# Sequence changes in a minibinder against a DUF1289 domain-containing protein

The target was a DUF1289 domain-containing protein from Pseudomonadota.

Target sequence: MDIPVALARRAAQVAAEGGFAADFDGVVTSPCISVCRMTADRSHCQGCFRTLEELRAWGKADAATRQAIWVKLLERAGVAHPAQVVSS

Starting minibinder: SRREREFERFARNFADAIREVDPDAERAARLALAFLRRMRGRVSAADAFQALRRAYRRGELGEDLRRLIERRARRNQMDVGDAILSLFARALLR

This is the structural model for those sequences.
């Protein structure tokens, strides 16, 4: 499995569902692809790139917080955020 | 061995994570501890999430533990996989 490609596909799915919209108030789909194994230094999950603290926080997180976690995990993975259009 | 002692510590921390999120879940905590102890020497702590998720799908975790996981998923608007993973993360952070 190519993890960055699978993560990018998952992110595109979330974007297509409207999950990254600023006013989204539903359930933001998680980045978990069932391949969660921590890195050797335990800094983050190898599959979804969430840190242990983000994994613990996800359950009680509202939509905006889940969206913020998505931004951070995509940055860690080097994967472009499908809903973020850069404007200078 | 050191790996087995580390796994045993993880297994106890996982049971304690269950008790932390649901103080009435002692039976679920005991079932989780028993399951993880049977896996000691067969899987690493790093792979324990996959073993737990597989056992959930196969109905092998015992009813009180299954119900705890499902209740957690429901209360926190997450799928079952994330409900298990959040407990796994709590155990690793202890």
């Amino acid at each position: 499995m190519d993890i960055p490609v699978a993560l990018a596909r998952r992110a595109a799915q979330v974007a297509a569902e409207g999950g990254f919209a600023a006013d989204f108030d539903g359930v933001v789909t998680s980045p978990c692809i069932s391949v969660c194994r921590m890195t050797a230094d335990r800094s983050h999950c190898q599959g979804c790139f969430r840190t242990l603290e983000e994994l613990r926080a996800w359950g009680k997180a509202d939509a905006a917080t889940r969206q913020a976690i998505w931004v951070k995990l995509l940055e860690r993975a080097g994967v472009a955020h499908p809903a973020q259009v850069v404007s200078s | 061995s050191r790996r087995e002692r580390e796994f045993e510590r993880f297994a106890r921390n996982f049971a304690d994570a269950i008790r932390e999120v649901d103080p009435d879940a002692e039976r679920a905590a005991r079932l989780a501890l028993a399951f993880l102890r049977r896996m000691r020497g067969r899987v690493s702590a790093a792979d324990a999430f996959q073993a737990l998720r597989r056992a959930y799908r196969r109905g092998e975790l015992g009813e009180d533990l299954r119900r705890l996981i499902e209740r957690r998923a429901r209360r926190n608007q997450m799928d079952v996989g994330d409900a298990i993973l959040s407990l796994f993360a709590r155990a690793l952070l202890r």

All structures and binding effects described here were predicted by computation, and none was observed experimentally.

## 1. Position 46

Changing A to N at position 46, in binder helix 3, was predicted to be beneficial. The alanine had only grazed target C36 and R37, whereas the asparagine lay against target R37 and M38 and hydrogen-bonded to the M38 backbone. Its longer, polar side chain probably reached a part of this loop that a methyl group could not use. This variant became the running best.

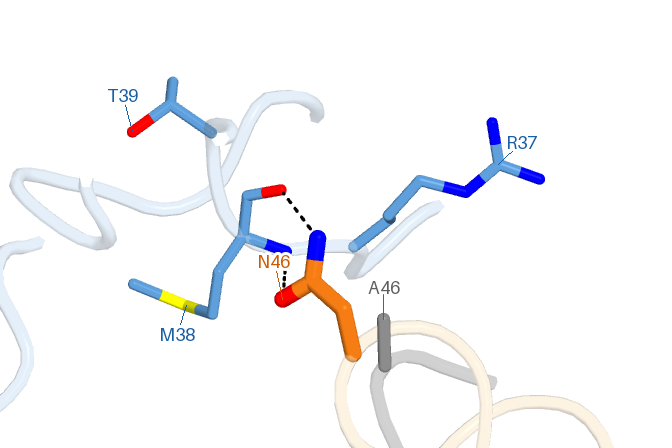
A to N at binder position 46, with the old side chain in gray, the new one in orange, and target R37, M38 and T39 in blue. Each close-up shows one of several predicted models, with close polar atoms joined by dashes; a bond that most other predictions lack is treated as absent in the text.

## 2. Positions 78 and 92

The combination of M to R at loop position 78 and L to I at position 92, in helix 5, scored below the running best and was dropped. Binder M78 had covered target W58 and G59, but arginine kept only W58, and the neighbouring binder residues N76 and Q77 lost their backbone hydrogen bonds to target R66. Binder I92 still met target L52. Despite new contacts from binder D82 and S86, the disturbed loop may have decided the result, although neither change was tested alone.

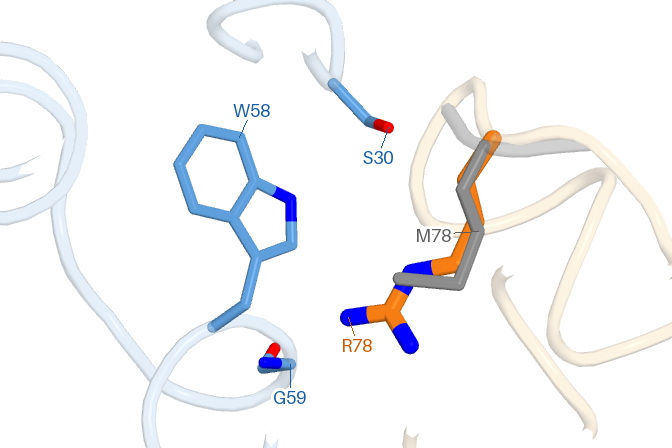
M to R at position 78 near target S30, W58 and G59, with the old binder laid onto the new pose.

## 3. Positions 49 and 64

Together, F to S at position 49 (helix 3) and D to A at position 64 (helix 4) were predicted to be advantageous, and both were carried forward. Serine gave up most of the phenylalanine's contact with target C36, while position 64 had no stable target contact in either form. Binder N46 exchanged its hydrogen bond to the target M38 backbone for bonds to the T39 backbone and R42, and binder A89 reached target R56. Removing the ring may have let helix 3 settle against the target loop, but a contribution from A64 could not be excluded.

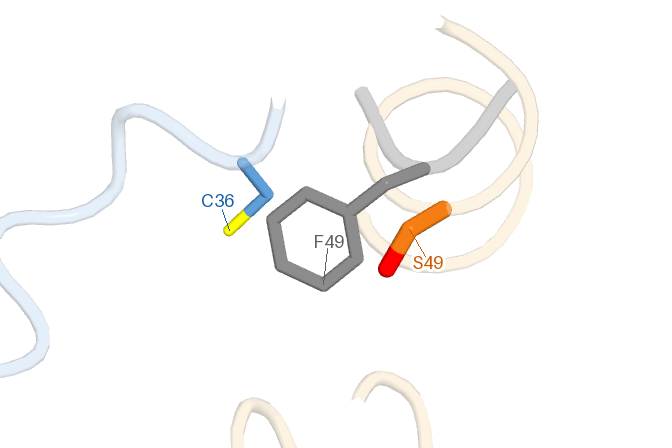
F to S at position 49, beside target C36.

## 4. Position 82

A change of D to Y at position 82, in helix 5, was predicted to be severely damaging. Binder D82 had formed a hydrogen bond with target S30 and a salt bridge with target R50. The tyrosine variant could not be placed reliably on the target, plausibly because a large neutral ring could not replace a compact carboxylate between these polar partners.

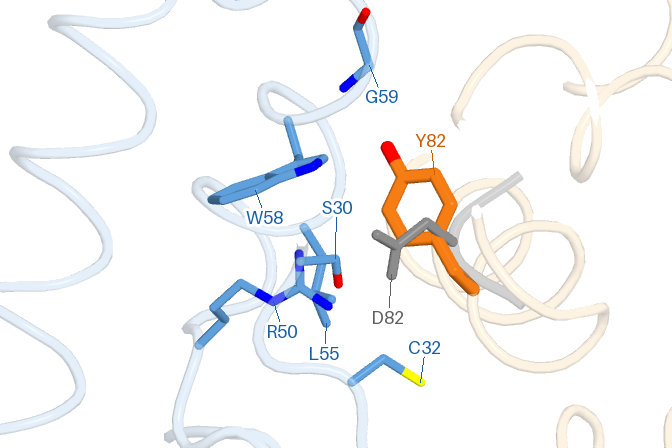
D to Y at position 82, with target S30, C32, R50, L55, W58 and G59.

## 5. Position 53

With R to M at position 53, in helix 3, the design scored below the running best. The arginine had rested against target S34 and hydrogen-bonded to it, whereas methionine, which has no side-chain donor, hardly reached it. New hydrogen bonds from binder S49 and Q50 to the backbone of target C36 and V35, respectively, apparently did not compensate.

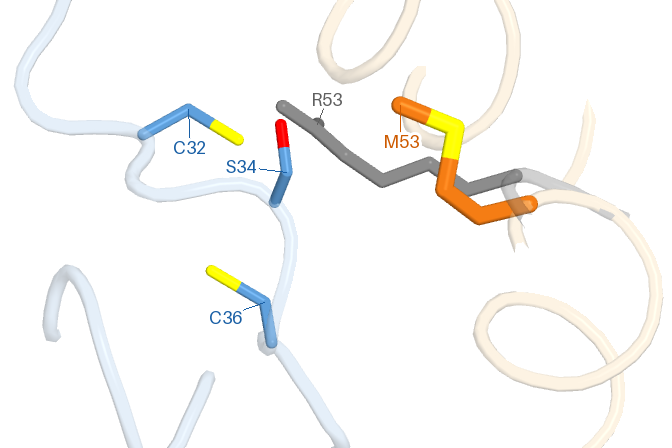
R to M at position 53, near target C32, S34 and C36.

## 6. Position 49

The change of S to E at position 49 was predicted to be strongly deleterious. Glutamate made fuller contact with target C36 than serine had, but binder N46 lost its hydrogen bond to the target T39 backbone and binder L92 lost contact with target R42. A longer, charged side chain may have been difficult to accommodate here without displacing other parts of the interface.

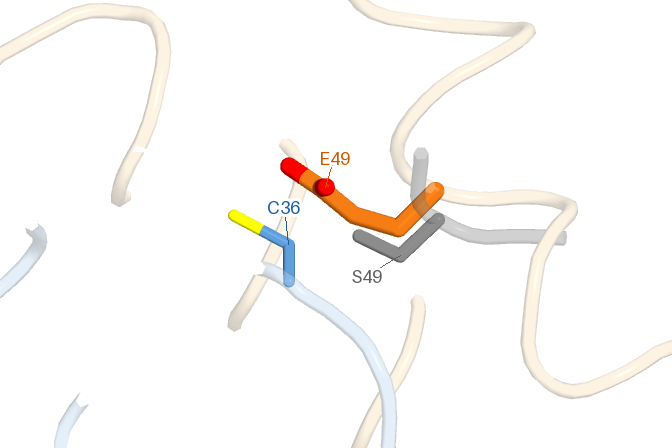
S to E at position 49, beside target C36.

## 7. Positions 88 and 89

This step paired F to Y at position 88 with A to K at position 89, both in helix 5, and scored far below the running best. Binder F88 had leaned on target M38, and binder A89 had sat among target L52, L55 and R56. The variant yielded no dependable binding geometry. Lysine was probably too long for the alanine's site and unfavorably charged beside R56, though the added hydroxyl at position 88 could also have been costly.

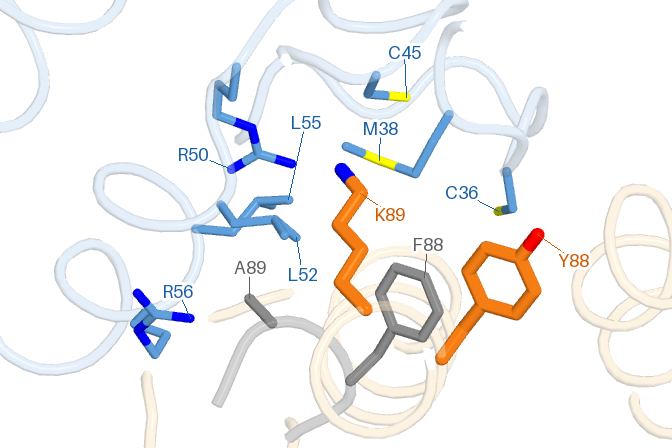
F to Y at position 88 and A to K at position 89, among target residues including M38, L52, L55 and R56.

## 8. Position 92

On its own, L to R at position 92 was predicted to be damaging. Arginine preserved the leucine's contacts with target R42 and L52 but brought a positive charge close to R42, which lost its hydrogen bond with binder N46. Repulsion was the likely cause, and an added contact between binder F88 and target L52 did not offset the loss.

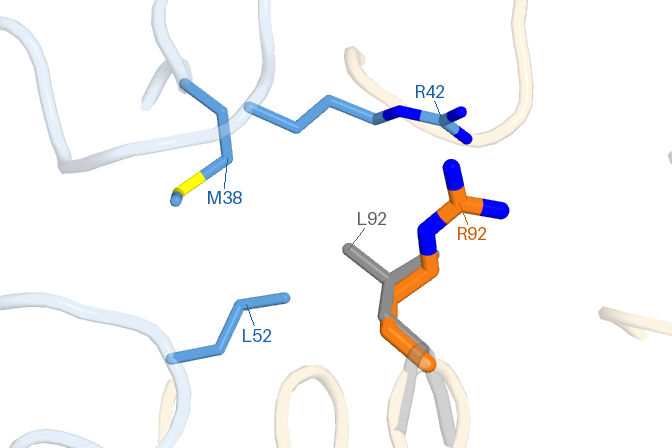
L to R at position 92, with target M38, R42 and L52.

## 9. Positions 49 and 76

A variant carrying S to V at position 49 and N to L at position 76, in helix 4, scored below the running best. Valine pressed more closely on target C36, and leucine retained both the contact with target G59 and the backbone hydrogen bond to target R66. However, hydrogen bonds from binder N46, R53 and Q77 to target T39, S34 and R66, respectively, disappeared. The losses in helix 3 were consistent with crowding at position 49, but the two changes could not be separated.

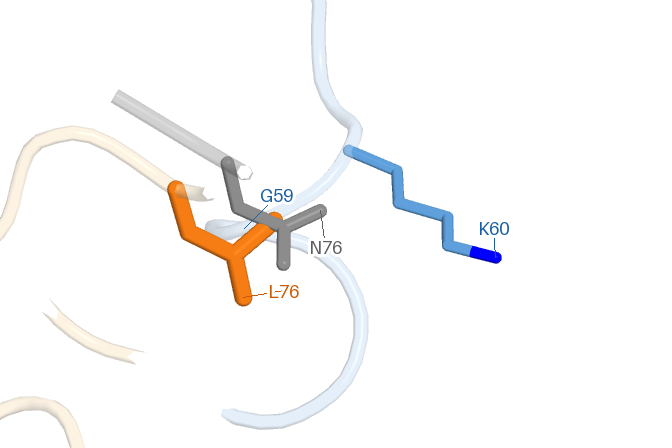
N to L at position 76, next to target G59 and K60.

## 10. Positions 46 and 52

Two changes in helix 3, N to D at position 46 and L to F at position 52, were jointly predicted to be deleterious. Aspartate formed a salt bridge with target R42 but gave up the asparagine's packing and main-chain hydrogen bond with target M38, along with its bond to the T39 backbone. Binder F88, A89 and L92 also lost contacts. The charge pair seemed a poor substitute for the asparagine's network, although binder position 52, which had no persistent target contact before or after, might have acted through the fold.

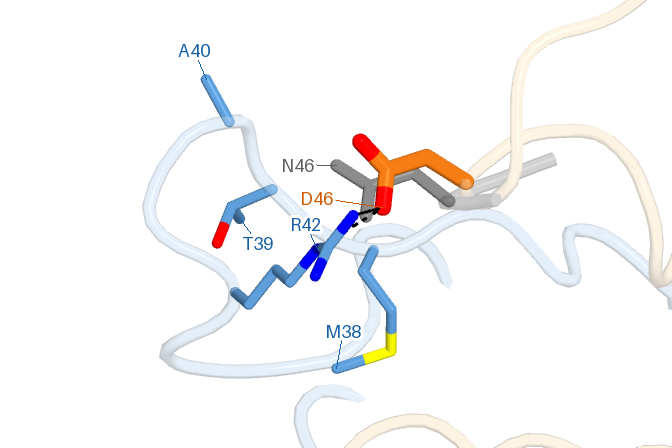
N to D at position 46, with target M38, T39, A40 and R42.

## 11. Position 76

Changing N to V at position 76 gave a design that scored below the running best. Valine kept the asparagine's contacts with target G59 and R66, yet binder Q77 lost its backbone hydrogen bond to R66, as it had in step 9. Binder Q50 and D82 gained contacts, but binder A89 left target R56 and binder R90 approached the similarly charged target K60. Asparagine may have supported the adjoining binder loop better than either hydrophobic replacement.

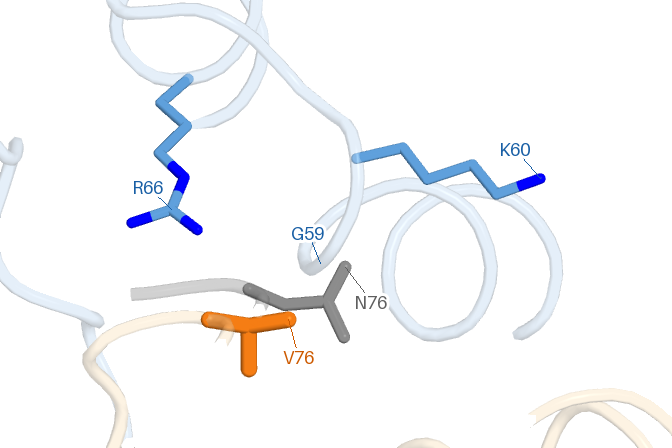
N to V at position 76, near target G59, K60 and R66.

## 12. Position 85

In helix 5, L to H at position 85 was predicted to be neutral, and the running best kept its leucine. Histidine maintained the contact with target L55 and added one with target C36. Elsewhere, binder Q50 gained a hydrogen bond to the target V35 backbone while binder A89 lost target R56. The site appeared to accept a moderately sized ring without profiting from it.

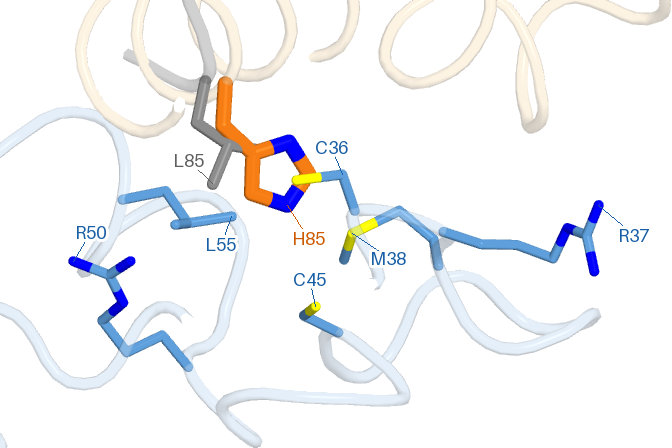
L to H at position 85, among target residues including C36, M38 and L55.

## 13. Positions 33 and 90

The pairing of L to E at position 33 (helix 2) with R to L at position 90 (helix 5) was predicted to be damaging. Position 33 made no lasting target contact in either form, and leucine at position 90 lay against target R56 as arginine had. Only the contact between binder A89 and target R56 was lost, so the interface offered little explanation.

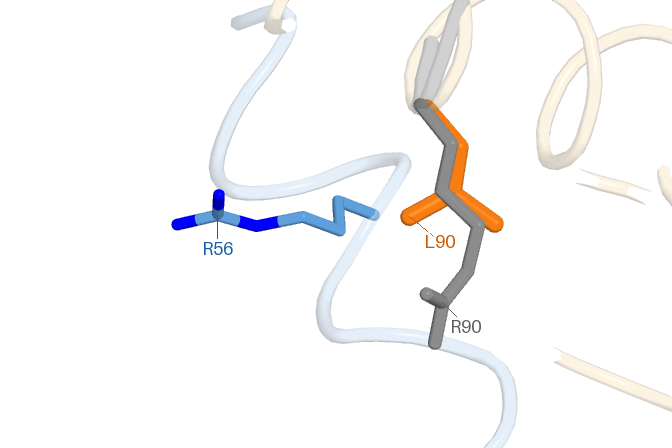
R to L at position 90, beside target R56.

## 14. Positions 46 and 85

With N to S at position 46 and L to Y at position 85, the design scored far below the running best. Its placement on the target was too uncertain to assign contacts. Serine may have been too short to reproduce the asparagine's hydrogen bonds to target T39 and R42, and tyrosine too large for the space by target L55 that had accepted histidine. Either change, or both, could have been responsible.

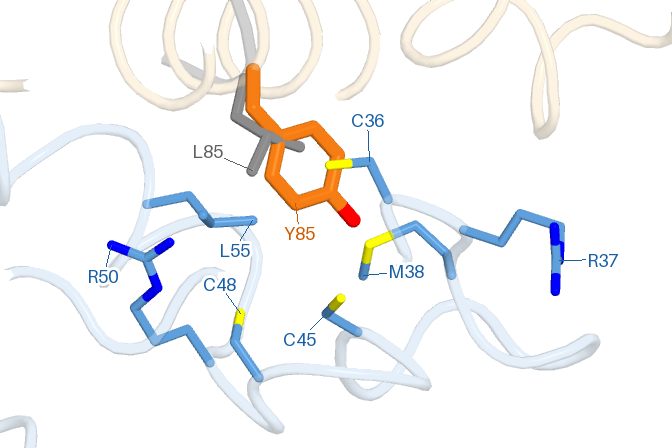
L to Y at position 85, among target residues including C36, M38, R50 and L55.

## 15. Position 82

The change of D to I at position 82 was predicted to be highly deleterious. Like tyrosine, isoleucine left no trustworthy model of the complex. That both an aromatic and an aliphatic replacement fared so poorly suggested a need for the aspartate's carboxylate, which could engage target S30 and R50 at once.

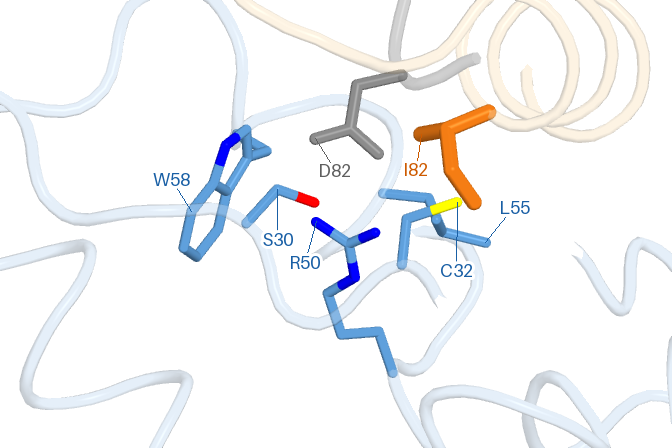
D to I at position 82, with target S30, C32, R50, L55 and W58.

## 16. Positions 47 and 79

Combining D to G at position 47, in helix 3, with D to P at loop position 79 gave a design that scored above the running best and replaced it. Glycine surrendered a salt bridge with target R37. Proline rested on target S30, whereas binder D79 had only brushed target R10 and S30, and binder Q50 gained a main-chain hydrogen bond with target C36. Proline may have stiffened the loop, or glycine may have let helix 3 approach more closely, but neither effect was isolated.

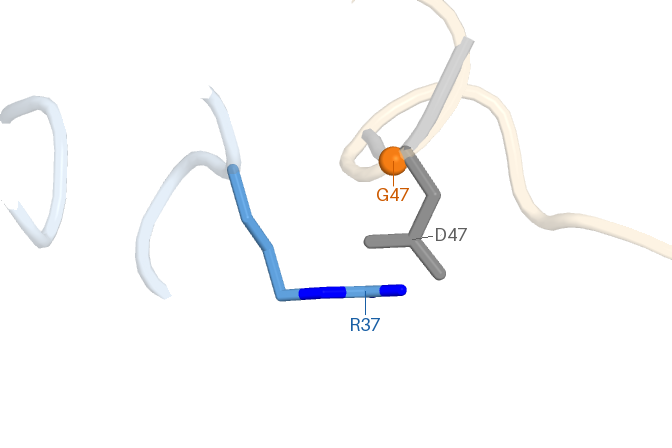
D to G at position 47, beside target R37.

## 17. Position 45

A change of A to V at position 45, in helix 3, was predicted to be advantageous and was retained. Alanine had scarcely reached target R42, whereas valine packed against it. The extra methyl groups probably added nonpolar contact with an arginine already engaged by binder N46 and L92.

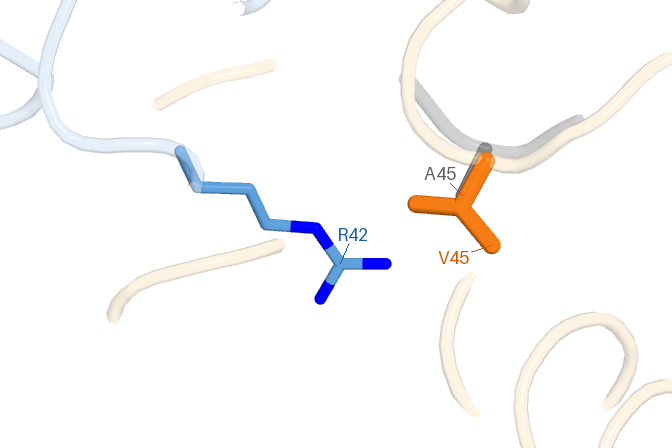
A to V at position 45, beside target R42.

## The best design and the target's preferences

The best design overall came from step 17: SRREREFERFARNFADAIREVDPDAERAARLALAFLRRMRGRVSVNGASQALRRAYRRGELGEALRRLIERRARRNQMPVGDAILSLFARALLR

It differed from the start by V45, N46, G47, S49, A64 and P79, scored far above it, and had a confidently predicted interface.

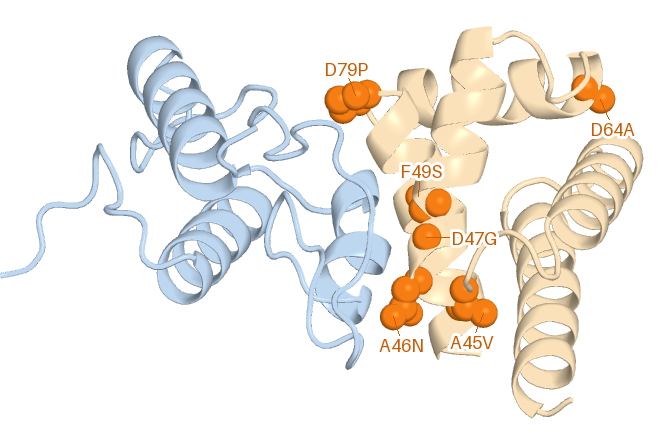
The whole final complex, with the target in pale blue, the binder in pale orange, and side chains that differ from the start as orange spheres.

Along the target loop from S30 to R42, the predictions favored well-placed polar side chains on the binder: aspartate at position 82 to bridge target S30 and R50, asparagine at 46 to engage target M38, T39 and R42, and arginine at 53 to bond with target S34. They also favored valine at 45 against target R42 and a small serine at 49 beside target C36. Glycine at 47 and proline at 79 were favored as a pair, even at the cost of a salt bridge.

Against the target's helical surface, the preferred design was largely hydrophobic. Binder M78 covered target W58 and G59, and binder L85, A89, L92 and L93 lined the patch around target L52, L55 and R56, with histidine tolerated at 85. Asparagine was preferred at binder position 76, where the local backbone bonded to target R66.

The predictions argued most strongly against replacing binder D82 with a bulky neutral residue or placing glutamate at 49, and also against a positive charge at 92 near target R42. Paired changes suggested, less certainly, avoiding arginine at 78, tyrosine at 85 and lysine at 89.